# Mutating a minibinder along the strand edge of a DUF3489 protein

An aspartate sat at the end of an exposed β-strand, placing a negative charge right after a run of hydrophobic residues. It belonged to the target, a DUF3489 domain-containing protein from Flavobacteriaceae. A 78-residue minibinder laid its own first strand along that edge and rested its second helix against the neighbouring helices.

Target sequence: MRPEKKKVELSEDEKLILSLLAAHNNSMEINILKSKTELSGKKWDTAMKGLAKQNLTCVIIDGDRKVVEVKN

Starting binder: GPPQVMTAYINSRRTKDRLVRLFRRHRIASYRVERVMRRDISGAMGAFWAIELPNAYNQVSDEVHDRRMAIVMGYDSD

Computed backbone of the complex, before any changes:
Amino acid sequence: MRPEKKKVELSEDEKLILSLLAAHNNSMEINILKSKTELSGKKWDTAMKGLAKQNLTCVIIDGDRKVVEVKN
Amino acid sequence: GPPQVMTAYINSRRTKDRLVRLFRRHRIASYRVERVMRRDISGAMGAFWAIELPNAYNQVSDEVHDRRMAIVMGYDSD
């Protein structure tokens, strides 16, 4: 319901993650998402931490499966 | 900037309890735990724990953020 762009500076890694999510209906299994970014573990962790701190993504844990969703 | 709230939706009591223990160990009182109904990964309605951690004014340390992310992302064992 909030289509307006947030006025936030995103890192290139964060932009990559969000673009991949947008291409998959704003939702993707976490391991598939990580593999598609080809980011190192450190870069991946830093980017995901930043997105979470900015309230741009959340994680759904459903049993053994984890999905990252775009928030809003 | 404006305060943010980090949210995870978890249908596992074990994982919910790990997060709550993490927050209590670090004396964080501002987190919220709420039982909500939402669609699960398959699209069926299910009950989840919504775990909310406000990050207002950077009151939550980087260590807590890192450990929360490790639990949520599944990088560690219990």
């Amino acid at each position: 319901m909030r289509p307006e762009k947030k006025k936030v500076e995103l890192s290139e890694d964060e932009k990559l993650i969000l673009s991949l999510l947008a291409a998959h209906n704003n939702s993707m299994e976490i391991n598939i998402l990580k593999s598609k970014t080809e980011l190192s573990g450190k870069k991946w962790d830093t980017a995901m931490k930043g997105l979470a701190k900015q309230n741009l993504t959340c994680v759904i844990i459903d049993g053994d499966r984890k999905v990252v969703e775009v928030k809003n | 900037g404006p305060p943010q709230v980090m949210t995870a939706y978890i249908n596992s009591r074990r994982t919910k309890d790990r997060l709550v223990r993490l927050f209590r160990r670090h004396r964080i009182a501002s987190y919220r735990v709420e039982r909500v109904m939402r669609r699960d990964i398959s699209g069926a309605m299910g009950a989840f724990w919504a775990i909310e951690l406000p990050n207002a004014y950077n009151q939550v340390s980087d260590e807590v953020h890192d450990r929360r992310m490790a639990i949520v992302m599944g990088y560690d064992s219990d």

That aspartate was target Asp62. In each trial, a script chose mutations and applied them to the incumbent, the best design so far. All structures and outcomes came from computer prediction, and none was confirmed by experiment.

## Trial 1: p.Asn11His, p.Asp66Glu and p.Tyr75Leu

Binder Asn11 paired its backbone with target Ile61 and hydrogen-bonded to target Asp62 and Gly63. Binder Asp66 formed a salt bridge with target Lys49, while Tyr75, in the binder's tail, hydrogen-bonded to target Trp44 and Asp45.

The predicted effect was strongly negative, and the variant could not be placed reliably on the target. A bulkier histidine may have disrupted the close polar contacts of Asn11, though any of the three mutations could have contributed.

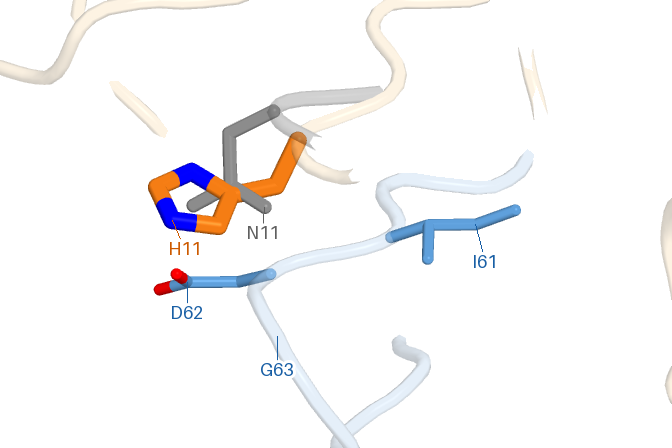
The p.Asn11His variant is laid onto the earlier pose, with the old side chain gray, the new one orange, and target Ile61, Asp62 and Gly63 blue. Throughout, dashed lines are the polar contacts of just the one model drawn; the text goes by what most predictions agree on, which may be fewer bonds.

## Trial 2: p.Gln4Val

Gln4, in the binder's opening loop, rested against target Gln54 and Asn55. Computed binding held about level, so the starting design stayed. The smaller valine touched only Asn55, while binder Val5 gained a backbone hydrogen bond to that residue, perhaps an even exchange.

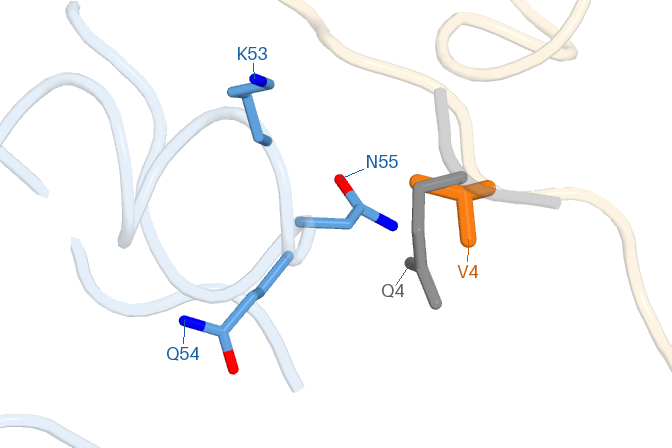
Mutation p.Gln4Val is shown beside target Lys53, Gln54 and Asn55.

## Trial 3: p.Gln59Glu

Binder Gln59 lay in a loop with no lasting target contact. Predicted affinity was essentially unchanged, and the mutation was dropped. Glutamate found no partner either, which probably left its charge with little to do. Binder His65 lost its contact with target Lys49 at no evident cost.

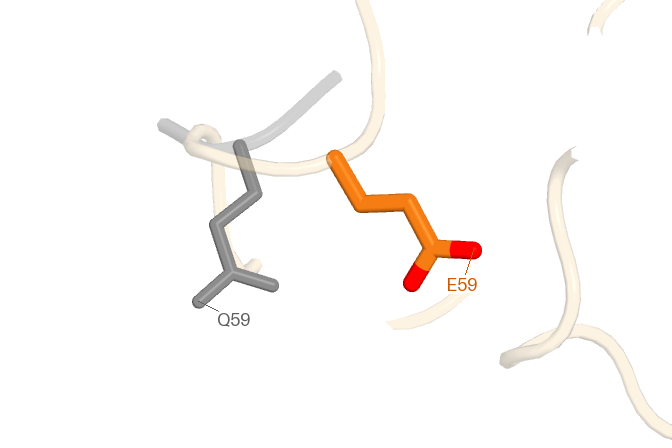
Mutation p.Gln59Glu is shown with no target residue close enough to draw.

## Trial 4: p.Arg38Gln

From the binder's second strand, Arg38 lay across target Ile60 and formed a salt bridge with target Glu69. Computed binding went down sharply, and no dependable bound arrangement emerged.

Arginine can cover a hydrophobic residue with its long stem while its charged tip reaches an acid. Glutamine, shorter and neutral, probably could not do both jobs.

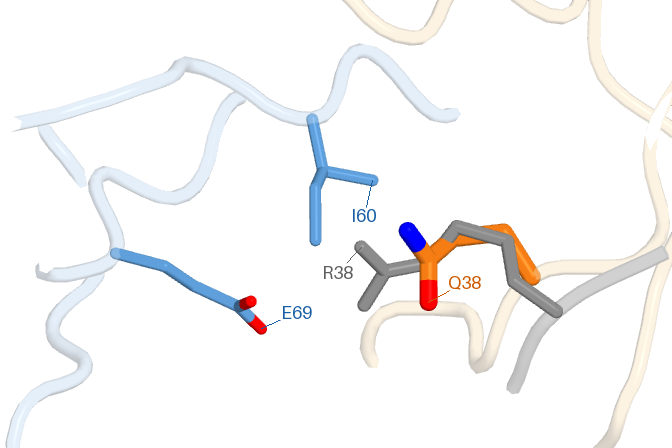
Mutation p.Arg38Gln is shown with target Ile60 and Glu69.

## Trial 5: p.His65Gly

His65, on the binder's second helix, leaned against target Lys49 and Lys53. The mutation was expected to hurt binding and was discarded.

Glycine made no stable contact, and the losses spread: binder Val72 left target Val59, binder Met73 left target Trp44, and binder Tyr75 lost its hydrogen bond to target Asp45. Removing the side chain probably opened a gap, and glycine's flexibility may also have loosened the helix.

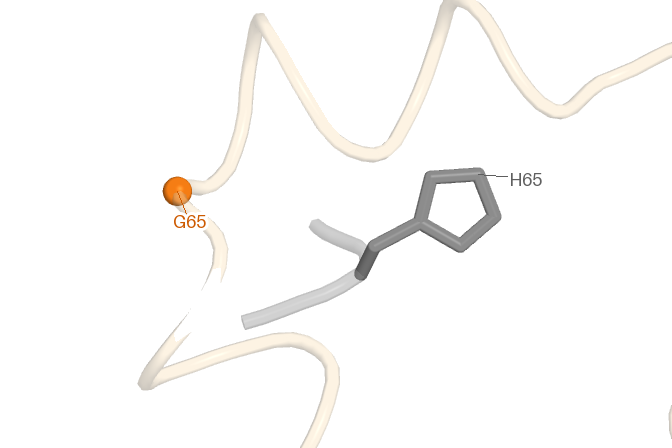
Mutation p.His65Gly is shown with the old binder laid onto the new pose and no target residue near enough to draw.

## Trial 6: p.His65Met

The same histidine, resting on target Lys49 and Lys53, next became methionine. Predicted affinity was higher, and this variant became the incumbent.

Met65 touched both lysines, while binder Gln4 eased away from target Asn55. Lysine has a long hydrocarbon stem beneath its charge, and a flexible, nonpolar methionine plausibly fitted those stems better than histidine did. That reading also suited the glycine result, where nothing covered them.

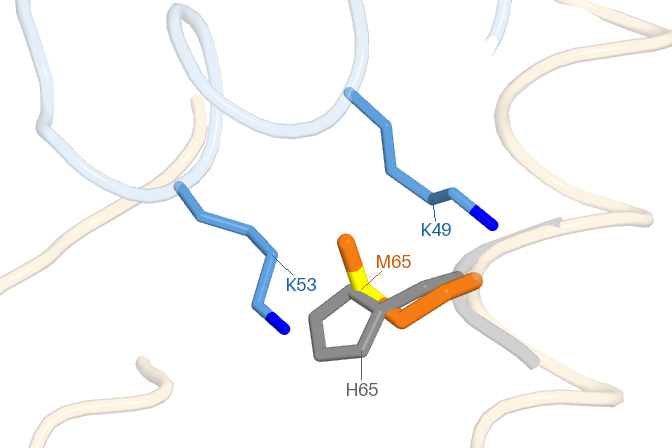
Mutation p.His65Met is shown with target Lys49 and Lys53.

## Trial 7: p.Asp40Arg, p.Tyr75Asp and p.Ser77Asp

Asp40, on the binder's second strand, held its negative charge close to that of target Asp62. In the binder's tail, Tyr75 hydrogen-bonded to target Trp44 and Asp45, and Ser77 had no regular partner. Computed binding went up, and all three mutations were carried forward.

Arg40 now lay against target Asp62 and formed a salt bridge with it, whereas neither new aspartate engaged the target. Binder Val5 and Val72 gained backbone hydrogen bonds to target Lys71 and Lys66, respectively, and binder Met69 met target Ala52. Turning repulsion into attraction was the likeliest explanation, although p.Asp40Arg was never tested alone.

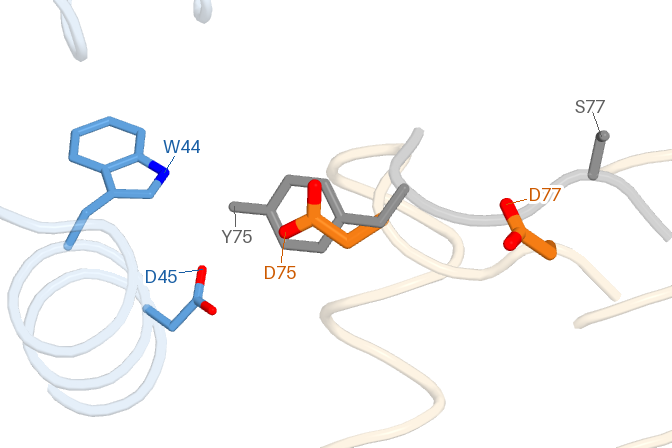
Mutations p.Tyr75Asp and p.Ser77Asp are shown with target Trp44 and Asp45.

## Trial 8: p.Gln4Val, p.Met6Phe and p.Thr7Ser

Binder Gln4 by now only grazed target Asn55. On the binder's first strand, Met6 contacted target Ala52 and Lys53, and Thr7 hydrogen-bonded to target Lys71. The predicted effect was positive, and the trio joined the incumbent.

Val4 settled against Asn55, Phe6 merely brushed Ala52, and Ser7 touched Lys71 while pairing its backbone with target Val59. Binder Val5 and Ala8 gained contacts with target Lys53 and Val59, respectively, and the binder's own Asp62 formed a salt bridge with Lys53. Some contacts lapsed, including that of binder Phe48 with target Ile60. The strand seemed to have seated more snugly, but no single mutation could take the credit.

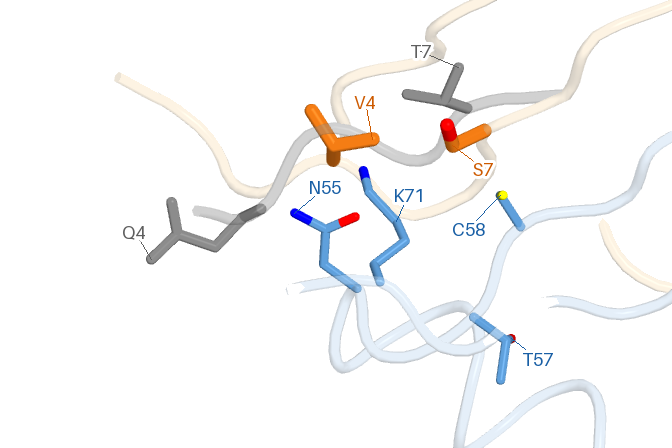
Mutations p.Thr7Ser and p.Gln4Val are shown with target Asn55, Thr57, Cys58 and Lys71.

## Trial 9: p.Ala47Thr, p.Ala50Arg and p.Glu63Asp

Ala47 and Ala50, on the binder's third strand, and Glu63, on its second helix, had no persistent target contacts. The predicted effect was neutral, leaving the incumbent in place. The replacements also stayed clear of the target, which probably explained why they mattered so little.

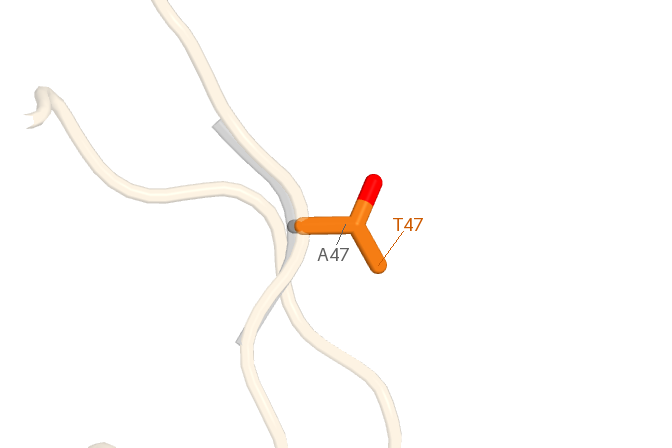
Mutation p.Ala47Thr is shown with no target residue in drawing range.

## Trial 10: p.Ser7Thr, p.Tyr9Leu and p.Ile41Glu

Binder Ser7 paired with target Val59 and touched Lys71. Binder Tyr9 made backbone hydrogen bonds with target Val59 and Ile61 and covered Cys58 and Ile60. Ile41, in a binder loop, nestled among target Asp62, Arg65 and Val67, with a backbone hydrogen bond to the aspartate. Predicted affinity was far lower.

Thr7 hydrogen-bonded to Lys71 but lost its backbone pairing, while Leu9 kept its pairing but lost Cys58. Glu41 retained only Arg65, now through a salt bridge. That new charge pair apparently could not repay the packing lost across the group.

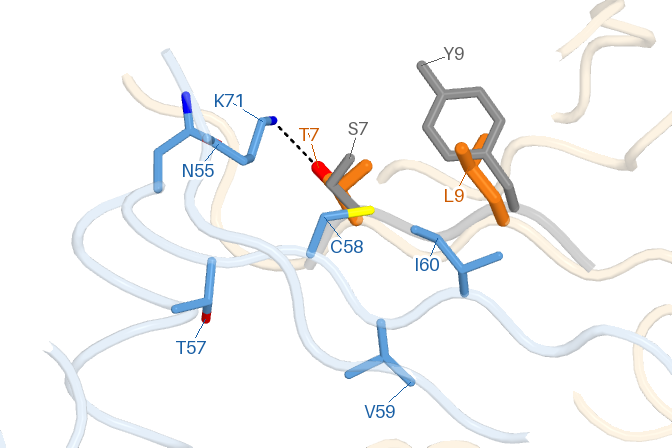
Mutations p.Tyr9Leu and p.Ser7Thr are shown with target Asn55, Thr57, Cys58, Val59, Ile60 and Lys71.

## Trial 11: p.Thr15Ile

Thr15, on the binder's first helix, just reached target Ile61. Computed binding scarcely moved, so the mutation was not kept. Isoleucine made fuller contact with Ile61, a sensible hydrophobic match, but perhaps one too peripheral to matter.

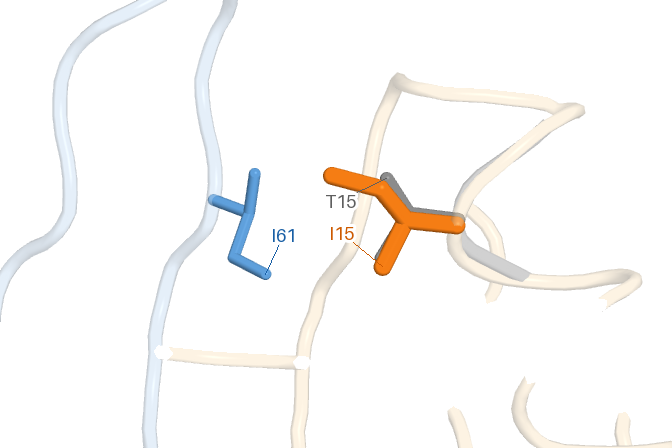
Mutation p.Thr15Ile is shown beside target Ile61.

## Trial 12: p.Ser7Thr, p.Tyr9Glu and p.Asn11Leu

Binder Ser7, Tyr9 and Asn11 together supplied the backbone pairing with target Val59 and Ile61. Tyr9 also covered target Cys58 and Ile60, and Asn11 hydrogen-bonded to target Asp62 and Gly63. This combination was expected to hurt badly, and it yielded no trustworthy model of the complex.

The chemistry had plausibly been turned backwards, with a charge facing the hydrophobic patch and a nonpolar side chain facing the polar end of the strand.

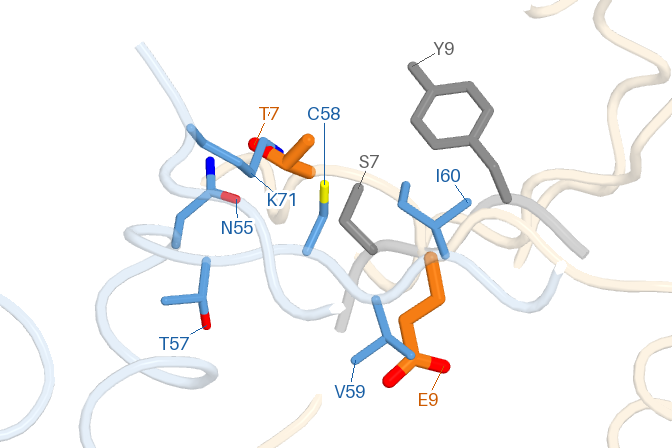
Mutations p.Tyr9Glu and p.Ser7Thr are laid onto the earlier pose beside target Asn55, Thr57, Cys58, Val59, Ile60 and Lys71.

## Trial 13: p.Ala47Thr

Binder Ala47, which had no consistent contact with the target, was now mutated alone. Predicted affinity stayed about the same, and the incumbent stood. As in trial 9, threonine found no partner, suggesting that this position had little bearing on the interface.

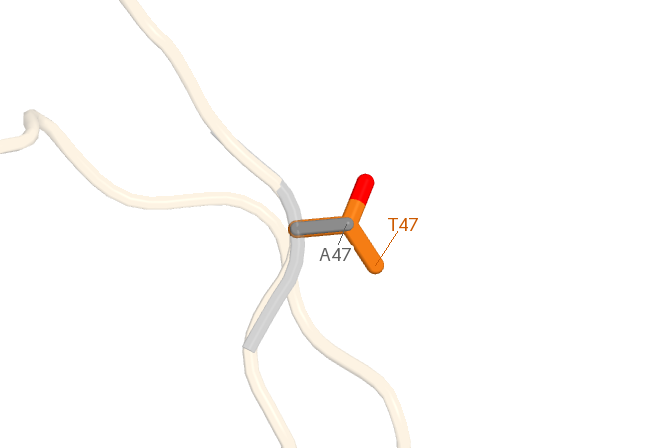
Mutation p.Ala47Thr is shown without target residues, none being close enough.

## Trial 14: p.Arg38Phe, p.Ser42Gly and p.Met69Lys

Binder Arg38 spanned target Ile60 and Glu69. Ser42, in a binder loop, skimmed target Asp62 and Arg65, while Met69, on the binder's second helix, lightly touched target Ile30. Computed binding fell steeply, and the binder's placement became uncertain.

Phenylalanine might cover Ile60 but could not form a salt bridge with Glu69, echoing trial 4. A looser loop or a lysine near hydrophobic Ile30 could also have contributed.

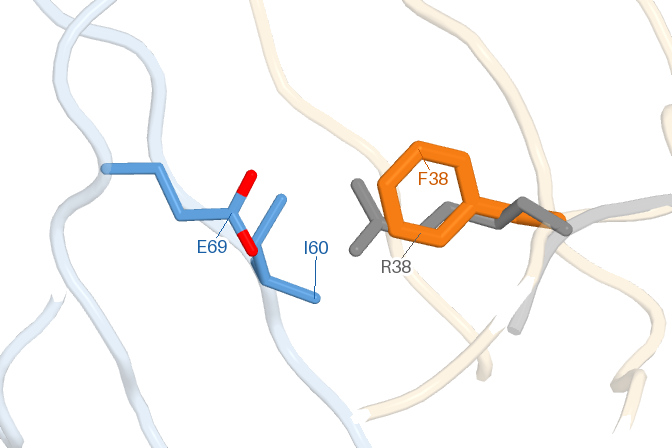
Mutation p.Arg38Phe is laid onto the earlier pose beside target Ile60 and Glu69.

## Trial 15: p.Ser7Thr, p.Phe48Tyr and p.Asp66Lys

Binder Ser7 contacted target Val59 and Lys71, and Phe48, on the binder's third strand, rested on target Asp62. Binder Asp66 formed its salt bridge with target Lys49. The predicted effect was large and negative.

Thr7 touched target Cys58 and this time kept the Val59 pairing, while Tyr48 shifted to target Ile60. Lys66 lost the salt bridge and only grazed target Asp45. Binder Arg40 and Ile41 also stopped pressing against target Asp62. Charge reversal near Lys49 was a plausible cause, though it was not isolated.

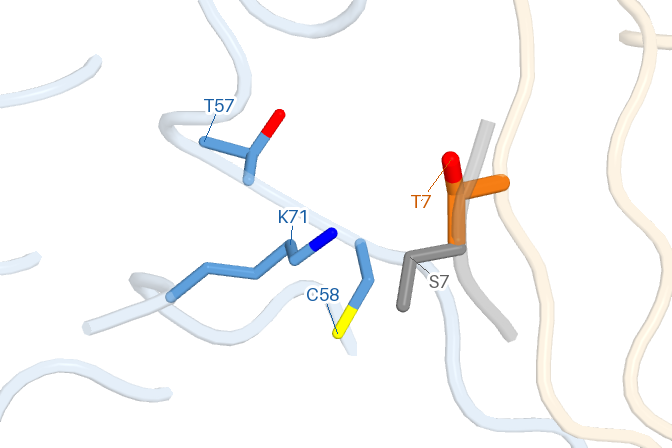
Mutation p.Ser7Thr is shown with target Thr57, Cys58 and Lys71.

## Trial 16: p.Ala29Arg

Ala29 sat in a binder loop with no sustained target contact. The mutation was expected neither to help nor to hurt, and it was left behind. Even the much longer arginine apparently had nothing to hold.

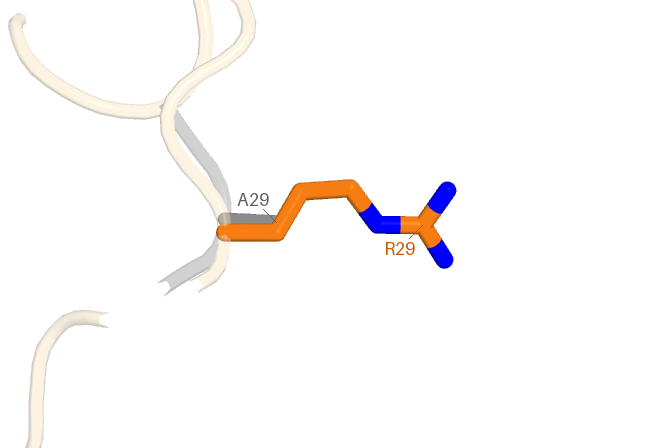
Mutation p.Ala29Arg is shown with no target residue near enough to appear.

## Trial 17: p.Ala50Arg

Binder Ala50, on the third strand and without a target partner, was changed by itself. Computed binding was much as before, so alanine stayed. Arg50 made no lasting contact, which suggested that added positive charge was of little use without an acid to meet it.

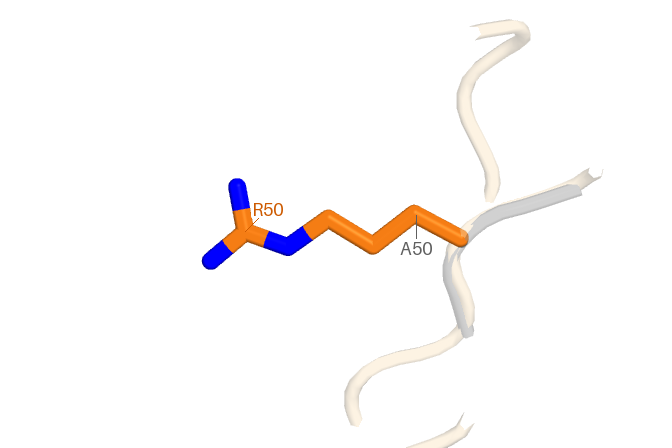
Mutation p.Ala50Arg is shown with the target too distant to draw.

## Trial 18: p.Val4Gln, p.Tyr31Phe and p.Arg39Pro

Binder Val4 rested on target Asn55. Neither Tyr31, in a binder loop, nor Arg39, on its second strand, engaged the target. Predicted affinity came out much lower.

Gln4 only brushed target Lys53 and Gln54, and Phe31 and Pro39 stayed out of contact. Binder Val5 lost target Lys53, while binder Ser7 and Ala8 both lost their hold on target Val59. Proline lacks a backbone amide hydrogen and may have distorted the strand between binder Arg38 and Arg40. The reversal at position 4 could also have mattered, although glutamine and valine had fared alike in trial 2.

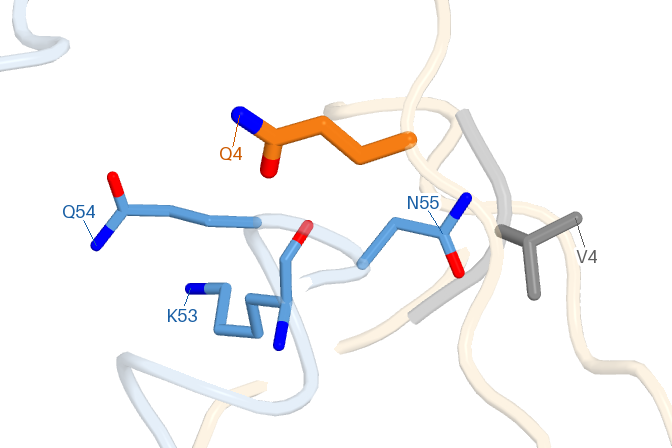
Mutation p.Val4Gln is shown beside target Lys53, Gln54 and Asn55.

## The resulting design

The best design was the incumbent from trial 8, carrying p.Gln4Val, p.Met6Phe, p.Thr7Ser, p.Asp40Arg, p.His65Met, p.Tyr75Asp and p.Ser77Asp. Its computed binding was far better than that of the starting design, and its interface was modelled with confidence.

Final binder: GPPVVFSAYINSRRTKDRLVRLFRRHRIASYRVERVMRRRISGAMGAFWAIELPNAYNQVSDEVMDRRMAIVMGDDDD

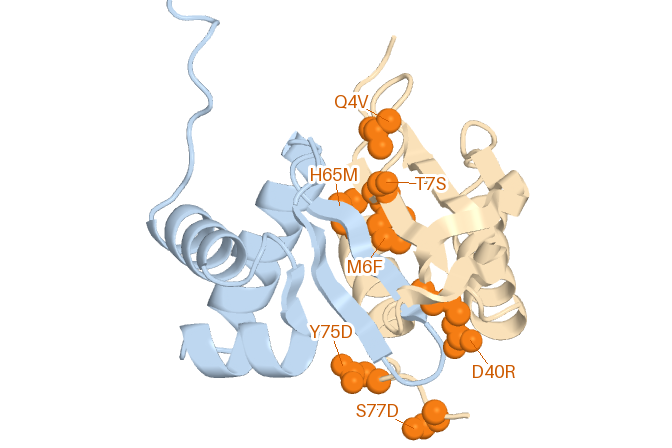
The whole final complex is shown with the target pale blue, the binder pale orange and the side chains that differ from the start as orange spheres.

## What this target wants from a binder

The predictions favored a binder strand paired with target Val59 and Ile61 through positions 7, 9 and 11. The best version had a small serine at 7, an aromatic tyrosine at 9 over target Cys58 and Ile60, and a hydrogen-bonding asparagine at 11 beside target Asp62 and Gly63. Hydrophobic Ile41 on the binder filled the space by target Arg65 and Val67. These positions were only ever mutated in groups, so their individual preferences remained tentative.

Single mutations gave the firmest guidance: arginine at binder position 38 to span target Ile60 and Glu69, and flexible, nonpolar methionine at 65 against target Lys49 and Lys53. The favored design also matched charges, with binder Arg40 facing target Asp62, and binder Asp62 and Asp66 facing target Lys53 and Lys49, respectively.

Changes away from the interface brought no predicted gain. The predictions argued against losing binder Arg38 or putting glycine at 65 and, less directly, against acids at 9 or 41, histidine or leucine at 11, lysine at 66 or 69, and proline within the second strand.